# A nanobody against a Domibacillus DUF4362 protein

The target was a DUF4362 domain-containing protein from Domibacillus, possibly just one domain of it. The site lay mostly on beta strands and mixed acidic side chains with hydrophobic ones.

Target sequence: MNRGMVNVLCSLFFIAGCSNDNNVQSHNNNVGEVVNKHNDIQNLEALDTFIKRAKIKKEDTVNYIEYGIEGQRGVTTLTSKEDNIHVSSSVDKKFIEEYSCKDIAIDIENGSDNYVLKQCTGDFEGTRDIPLLTVSK

Starting nanobody: EVQLVESGGGVVQPGGSLRLSCVASRIITNLNAVAWYRQTPGNQRDWLATIFRGGRTKYADSVKGRFTVSRDNAKNTVYLQMNSLRPEDTALYYCRDGFFDYWGQGTLVTVSS

Folding the sequences together gives this model.
Amino acid sequence: MNRGMVNVLCSLFFIAGCSNDNNVQSHNNNVGEVVNKHNDIQNLEALDTFIKRAKIKKEDTVNYIEYGIEGQRGVTTLTSKEDNIHVSSSVDKKFIEEYSCKDIAIDIENGSDNYVLKQCTGDFEGTRDIPLLTVSK
Amino acid sequence: EVQLVESGGGVVQPGGSLRLSCVASRIITNLNAVAWYRQTPGNQRDWLATIFRGGRTKYADSVKGRFTVSRDNAKNTVYLQMNSLRPEDTALYYCRDGFFDYWGQGTLVTVSS
């Protein structure tokens, strides 16, 4: 009887999805951020974690933040849900574009890991692959 | 380090067309944008067009309808298709990596009879 209460405070709604409500709110508070400061990439592990969770169909969100040499702040938000990755981009808080992709993969070449969004559709014709980030080793 | 190389410039008659290429040594992955500019002697560089990572495009009014920017991500290449060229399109054309502020050497376009 008390076993569910030990793990999560909201386990009281054991059948009706108490864990869902708590998980959603907890989930949103811990969005990972990958920061690219002029090819100095911090917290890349957050993107790798996002990719692994997306592959096992766990809902997740990650922000990829990059800075231009004139101080522009670009934010690309990836959201995994229902076998789909939604992508939304802004620069200095102004919307640029959005699209949806089937997958994200790492193409490893000599000296580089290339993170590429796969099978993307949006306000363009057809399906395309969209590169996100290149990490030089 | 990313290097940008413009090519495809040349001499063309009024009303003609040219396609410029901007090739990156690696993936063009910076701040969602690659832009084309042009410069005539004694003047500042004028913005012409931008293509974003996902393919959205924006154009300066002076070239809208005549110029088309596109990208081929598999080839790490951005193109500027220039149609209905006029003598006032004569300039040195540059592509710019949006976040690293790199300017190549440019490629010269001359529109002259």

All structures and binding outcomes here were computed, not measured. Numbering is sequential along each chain rather than by an antibody scheme, and residues belong to the binder unless assigned to the target.

## CDR2 and its neighboring loops

The first mutant carried p.Arg53Glu in CDR2. Arg53 had formed a salt bridge with target Glu66, packed against target Ile130 and Leu132, and made hydrogen bonds with target Glu97 and Pro131. If edited this way, the binder was predicted to bind much less strongly. No reliable pose emerged, and the starting design remained the current lead. The charge reversal probably replaced attraction to target Glu66 with repulsion.

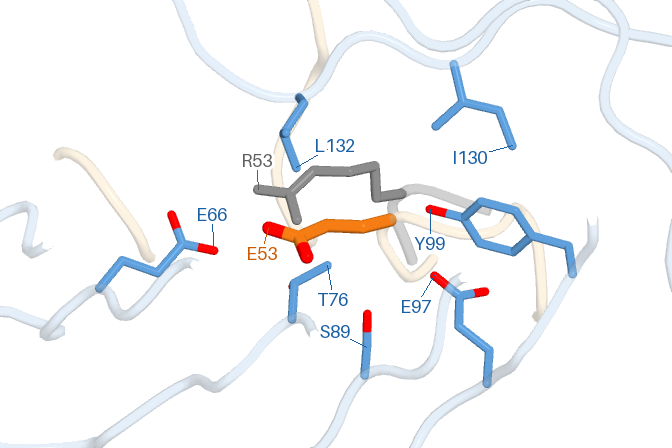
The p.Arg53Glu mutant is overlaid on the earlier pose, with the old side chain gray, the new one orange, and target residues, including Glu66, Glu97 and Leu132, blue. Each close-up shows one of several predicted models, with close polar atoms joined by dashes; a bond that most other predictions lack is treated as absent in the text.

The next mutant combined p.Thr29Ser in CDR1 with p.Gly98Gln in CDR3. Thr29 had grazed target Pro131, Leu132 and Thr134, and Gly98 had grazed target Gln72. Per the model, the pair probably enhanced recognition greatly, and this mutant became the current lead. Ser29 only brushed target Thr134, and Gln98 had no lasting contact. However, Phe100 gained a backbone hydrogen bond with target Ile69 and packing against target Gly74 and Val91. The benefit may have come from a reseated CDR3, though neither mutation could be credited alone.

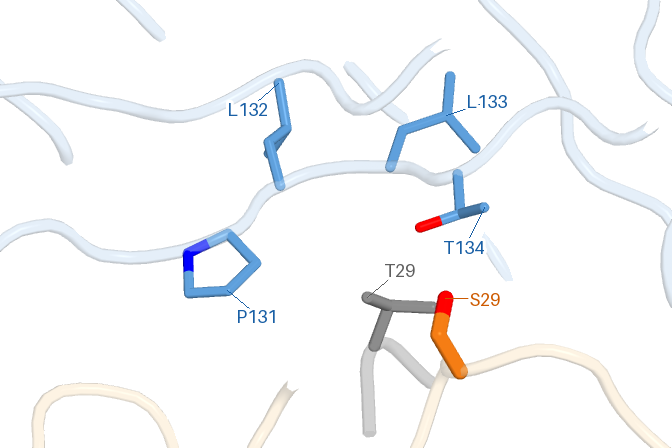
The p.Thr29Ser mutation is shown beside target Pro131, Leu132, Leu133 and Thr134.

Then came p.Ser29Arg with p.Phe99Ile. Ser29 had lain at the edge of target Thr134, while Phe99 had rested against target Val91 and Ile96. Where these mutations were made, predicted affinity dropped steeply, and both were discarded. No credible complex was available to explain why. Arginine may have been too bulky, or beta-branched isoleucine a poor substitute for a flat ring.

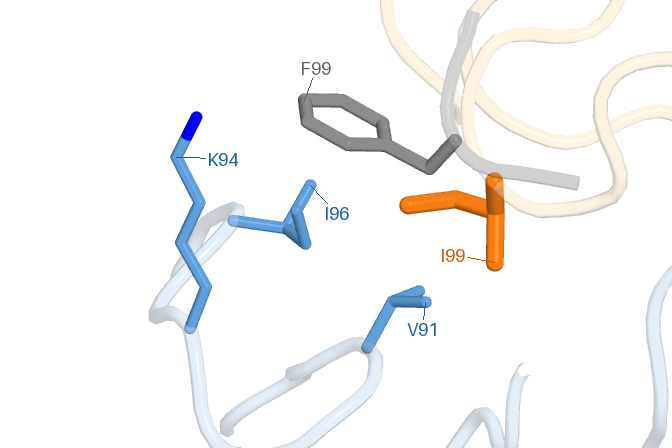
The p.Phe99Ile mutation is overlaid on the earlier pose, near target Val91, Lys94 and Ile96.

Another mutant joined p.Ile28Thr, p.Asn30Lys and p.Phe52Thr. Ile28 had lightly touched target Asn39, Asn30 had skimmed target Asn36, Tyr64, Glu66 and Leu132, and Phe52 had packed against target Ile96. Should all three be made, recognition was expected to deteriorate, so the current lead stood. Thr52 still met target Ile96 and hydrogen-bonded to target Glu97, while Thr28 and Lys30 made little contact. The pose shifted, and Arg53 lost its backbone hydrogen bond to target Glu97. That rearrangement perhaps cost more than the new contacts returned.

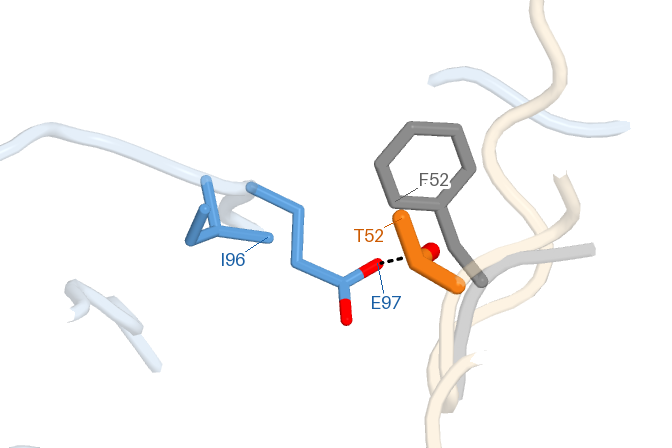
The p.Phe52Thr mutation is shown with target Ile96 and Glu97.

## The CDR2 turn and nearby target charges

The mutations p.Arg53Ser, p.Gly55Asn and p.Phe99Leu came together. Arg53 had paired with target Glu66, Gly55 had just reached target Arg128, and Phe99 had covered target Val91 and Ile96. When these went into the binder, computed affinity fell sharply, and none was kept. The mutant had no dependable pose. Serine could not supply the salt bridge, a plausible cause, although the other mutations may have contributed.

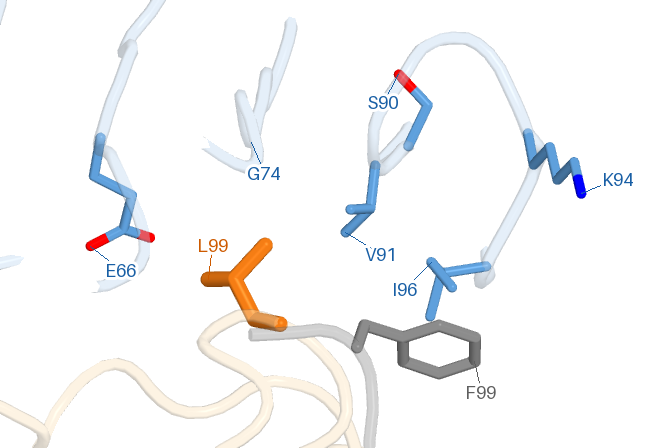
The p.Phe99Leu mutation is shown among target Glu66, Gly74, Val91 and Ile96.

A related mutant carried p.Arg53Tyr, p.Arg56Lys and p.Phe99Met. Arg53 and Arg56 had formed salt bridges with target Glu66 and Asp123, respectively, and Phe99 had lain on target Val91 and Ile96. In the prediction, this set seemed highly unfavorable to binding, and it was dropped. The binder could not be placed with confidence. Lysine preserved a positive charge, so losing the Arg53 charge or the Phe99 ring looked the likelier explanation.

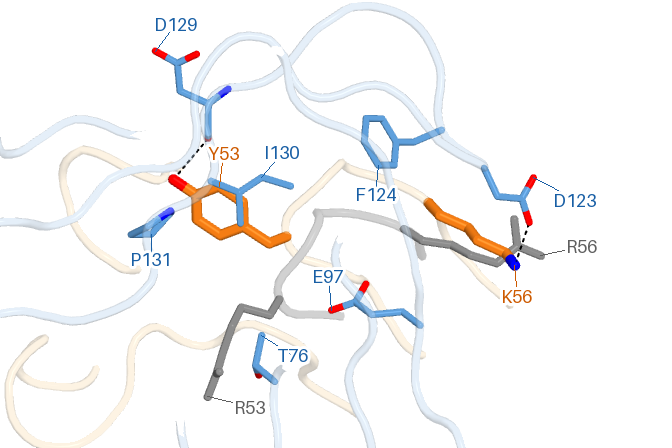
The p.Arg53Tyr and p.Arg56Lys mutations are shown with target Glu97, Asp123, Phe124 and Ile130.

Next, p.Gly55Arg alone replaced the glycine that had brushed target Arg128. If given this mutation, the binder was predicted to bind far less strongly, so the current lead was unchanged. No convincing pose was found. A positive side chain so near target Arg128 probably met electrostatic repulsion.

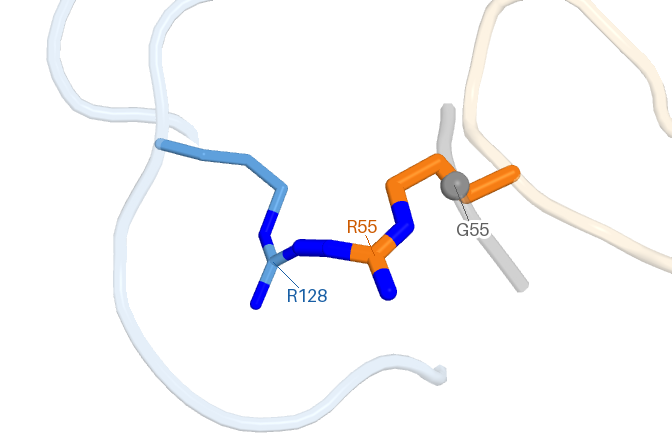
The p.Gly55Arg mutation is shown next to target Arg128.

The following mutant paired p.Ser29Ala with p.Gly55Ala, at positions in faint contact with target Thr134 and Arg128, respectively. Per the model, the pair probably impaired recognition, and it was set aside. Ala55 packed against target Arg128, but Ala29 had no stable partner, and Phe100 lost its backbone hydrogen bond with target Ile69. The missing serine hydroxyl or the disturbance in CDR3 may have outweighed the added packing.

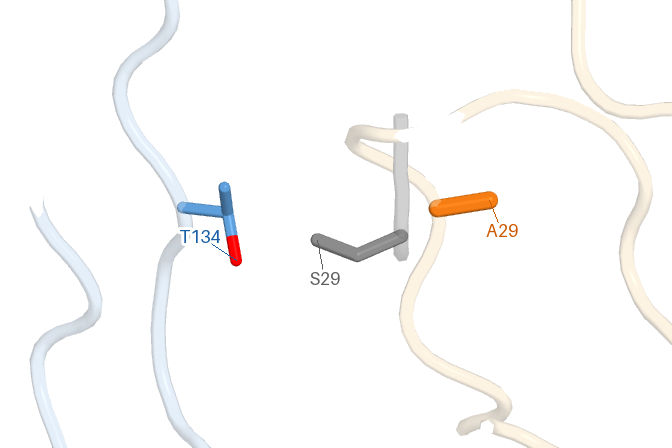
The p.Ser29Ala mutation is shown next to target Thr134.

## The strand face around target Glu66 and Val91

In CDR1, p.Asn32Tyr replaced a residue that had only skimmed target Ser89, Val91 and Ile96. Where this mutation was made, predicted affinity climbed, and the mutant became the current lead. Tyr32 packed against target Val91, probably because its ring covered hydrophobic surface that asparagine could not. Elsewhere, Ser29, Gly55 and Arg56 gained hydrogen bonds to target Thr134, Glu97 and Ile96, respectively. Arg56 lost its salt bridge with target Asp123, which suggested that this pairing was dispensable.

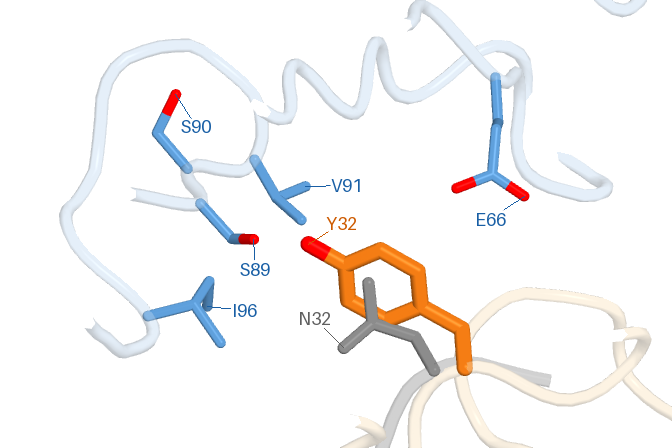
The p.Asn32Tyr mutation is shown with target Glu66, Ser89, Val91 and Ile96.

The next mutant carried p.Arg53Asn, p.Arg56Gln and p.Phe99Leu. Arg53 had bridged to target Glu66, and Arg56 had hydrogen-bonded to target Ile96 and Glu97. Phe99 by now nestled among target Glu66, Tyr67, Gly68, Gln72, Gly74 and Val91. Should these mutations be made, recognition was predicted to deteriorate severely, and they were not retained. No trustworthy pose remained. Removing positive charges from beside an acidic surface, while also shrinking residue 99, probably weakened both loops' hold.

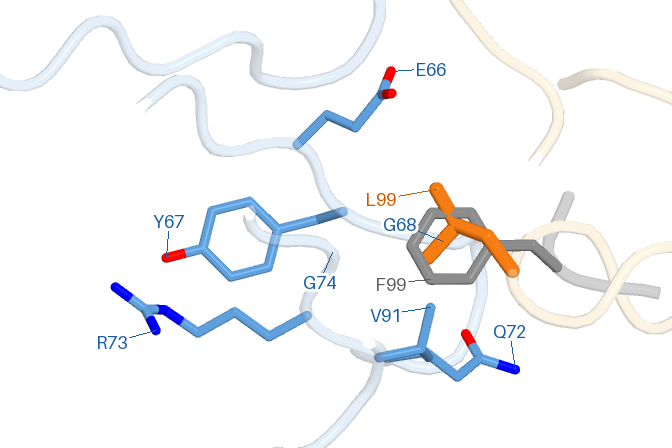
The p.Phe99Leu mutation is shown among target Glu66, Tyr67, Gly68, Gln72 and Val91.

Another combined p.Tyr32Asn, p.Ala33Phe and p.Phe100Leu. Tyr32 had leaned on target Val91, Ala33 had lacked a consistent contact, and Phe100 had grazed target Glu66, Tyr67 and Ile69. When these were put into the binder, modelled affinity fell a long way, and the current lead stayed. Asn32 hydrogen-bonded to target Glu66, Phe33 reached target Val91, and Leu100 only brushed target Ile69. Phe99 also lost its packing against target Gln72. A ring at position 33 apparently could not make up for those removed.

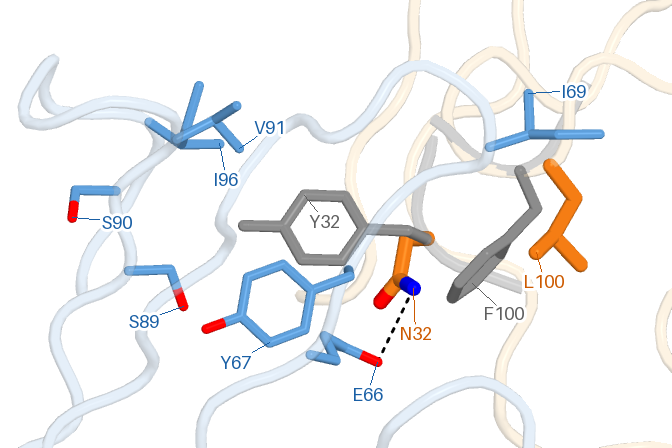
The p.Tyr32Asn and p.Phe100Leu mutations are shown with target Glu66, Tyr67, Ile69 and Val91.

Then p.Tyr32Asn appeared with p.Phe99Leu and p.Phe100Thr. Tyr32 and Phe99 had shared target Val91, and Phe99 had also made a backbone hydrogen bond with target Ile69, which Phe100 touched lightly. In the current lead, this combination seemed strongly unfavorable to predicted binding, and it was rejected. Asn32 and Thr100 made only glancing contacts. Leu99 no longer packed against target Tyr67 or Gly74, and its backbone bonded to target Gln72 instead. Ser29, Gly55 and Arg56 also lost hydrogen bonds. Smaller side chains probably covered this face less completely.

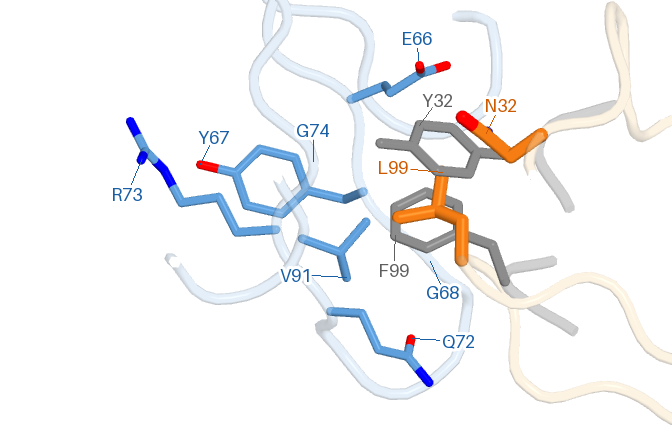
The p.Phe99Leu and p.Tyr32Asn mutations are shown with target Glu66, Tyr67, Gln72 and Val91.

## The patch around target Arg128 and the adjoining strands

A further mutant brought together p.Asn30His, p.Gly55Leu and p.Phe100Tyr. Asn30 had brushed target Thr134, Gly55 had made a backbone hydrogen bond to target Glu97, and Phe100 had skimmed target Glu66, Tyr67 and Ile69. If edited in these ways, the binder was expected to bind more strongly, and it became the current lead. His30 stayed peripheral, but Leu55 packed against target Phe124, Arg128 and Ile130, and Tyr100 hydrogen-bonded to target Glu66. Framework Arg71 gained a backbone hydrogen bond to target Arg128. Hydrophobic burial and the added hydroxyl were both plausible contributors, though neither was tested alone.

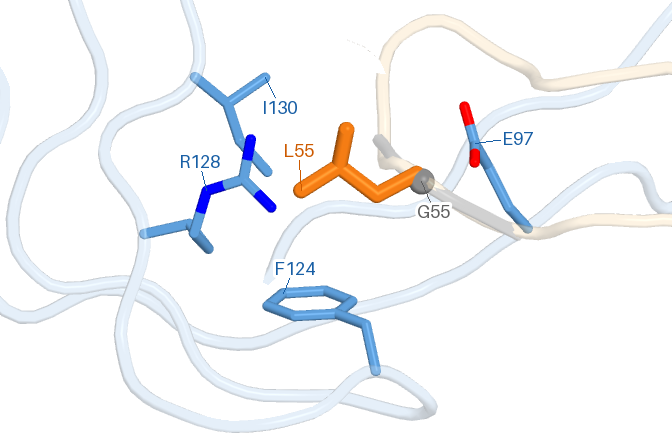
The p.Gly55Leu mutation is shown with target Glu97, Phe124, Arg128 and Ile130.

Next came p.Tyr32Arg, p.Gly54Asp and p.Leu55Val. Tyr32 had rested on target Glu66 and Val91, the Gly54 backbone had bonded to target Glu97, and Leu55 had covered target Phe124, Arg128 and Ile130. Per the model, these mutations probably impaired recognition severely, and none was carried forward. Without a reliable pose, the cause stayed uncertain. Aspartate may have repelled target Glu97, while the other mutations may have sacrificed packing.

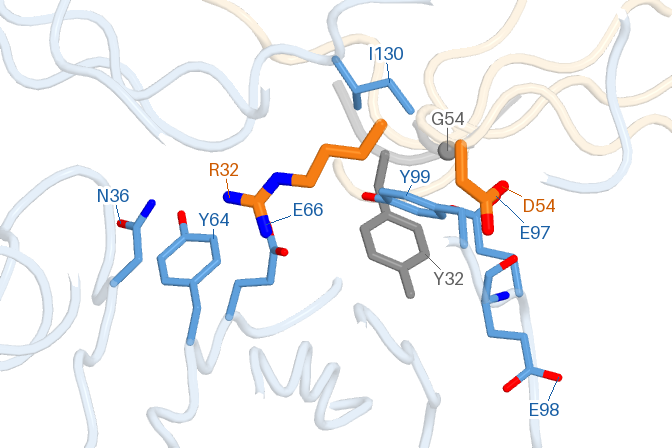
The p.Tyr32Arg and p.Gly54Asp mutations are overlaid on the earlier pose, near target Tyr64, Glu66, Glu97 and Tyr99.

Within CDR2, one mutant combined p.Arg53Tyr, p.Gly54His and p.Leu55Phe. The old residues had engaged target Glu66, target Glu97 and the patch around target Arg128, respectively. Where these mutations were made, computed affinity plunged, and the current lead was kept. No well-defined complex resulted. Tyrosine could not maintain the salt bridge, and consecutive rings may have crowded the turn.

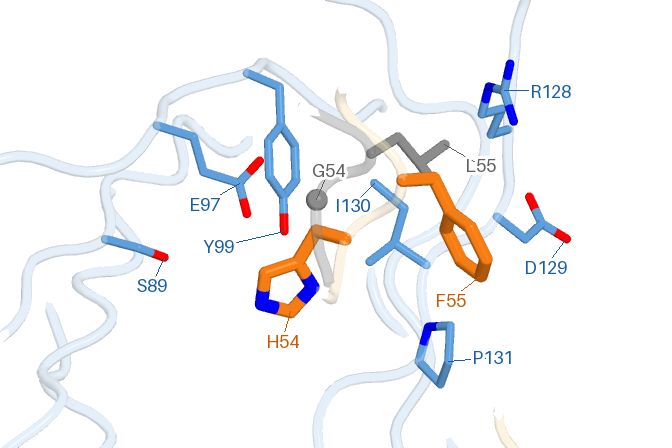
The p.Gly54His and p.Leu55Phe mutations are shown with target Glu97, Tyr99, Arg128 and Ile130.

Another mutant carried p.Ile28Thr, p.Phe52Tyr and p.Phe99Leu. Ile28 had grazed target Pro131, Phe52 had lain against target Ile96 and Glu97, and Phe99 had occupied its niche by target Tyr67, Gly74 and Val91. Should this set be introduced, recognition was predicted to deteriorate, so it was not adopted. Thr28 packed against target Thr134, Tyr52 kept the old contacts, and Tyr32 gained a hydrogen bond to target Ser89. Leu99, however, again lost the packing against target Tyr67 and Gly74, which may have outweighed those gains.

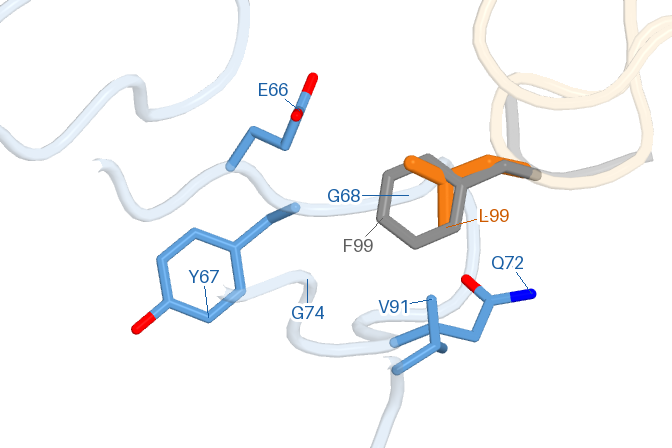
The p.Phe99Leu mutation is shown with target Glu66, Tyr67, Gly68, Gln72, Gly74 and Val91.

## The whole interface

The best design carried p.Thr29Ser, p.Asn30His, p.Asn32Tyr, p.Gly55Leu, p.Gly98Gln and p.Phe100Tyr. Its interface was modelled with confidence, and its predicted binding was far better than that of the start.

Final sequence: EVQLVESGGGVVQPGGSLRLSCVASRIISHLYAVAWYRQTPGNQRDWLATIFRGLRTKYADSVKGRFTVSRDNAKNTVYLQMNSLRPEDTALYYCRDQFYDYWGQGTLVTVSS

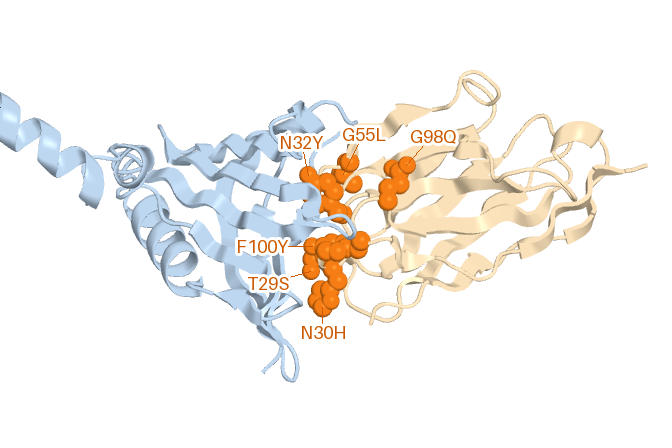
The final complex is shown with the target pale blue, the binder pale orange, and side chains that differ from the start as orange spheres.

In CDR2, the predictions favored a positive Arg53 opposite target Glu66, with Phe52, Gly54 and Arg56 supplying packing and hydrogen bonds along target Ile96 and Glu97. Position 55 accepted a hydrophobic leucine against target Phe124, Arg128 and Ile130. On the strand face, they favored aromatic residues: Tyr32 on target Val91, Phe99 reaching target Tyr67 and Gly74, and Tyr100 hydrogen-bonding to target Glu66. A small, polar Ser29 suited the edge at target Thr134.

The clearest things to avoid, each isolated by a single mutation, were a negative charge at position 53, arginine at position 55, and asparagine in place of Tyr32. Every mutant that replaced Phe52, Gly54, Arg56 or Phe99 also fared worse, though always with other mutations present. Overall, the predictions favored keeping the CDR2 salt bridge and the Phe99 ring while adding packing around them.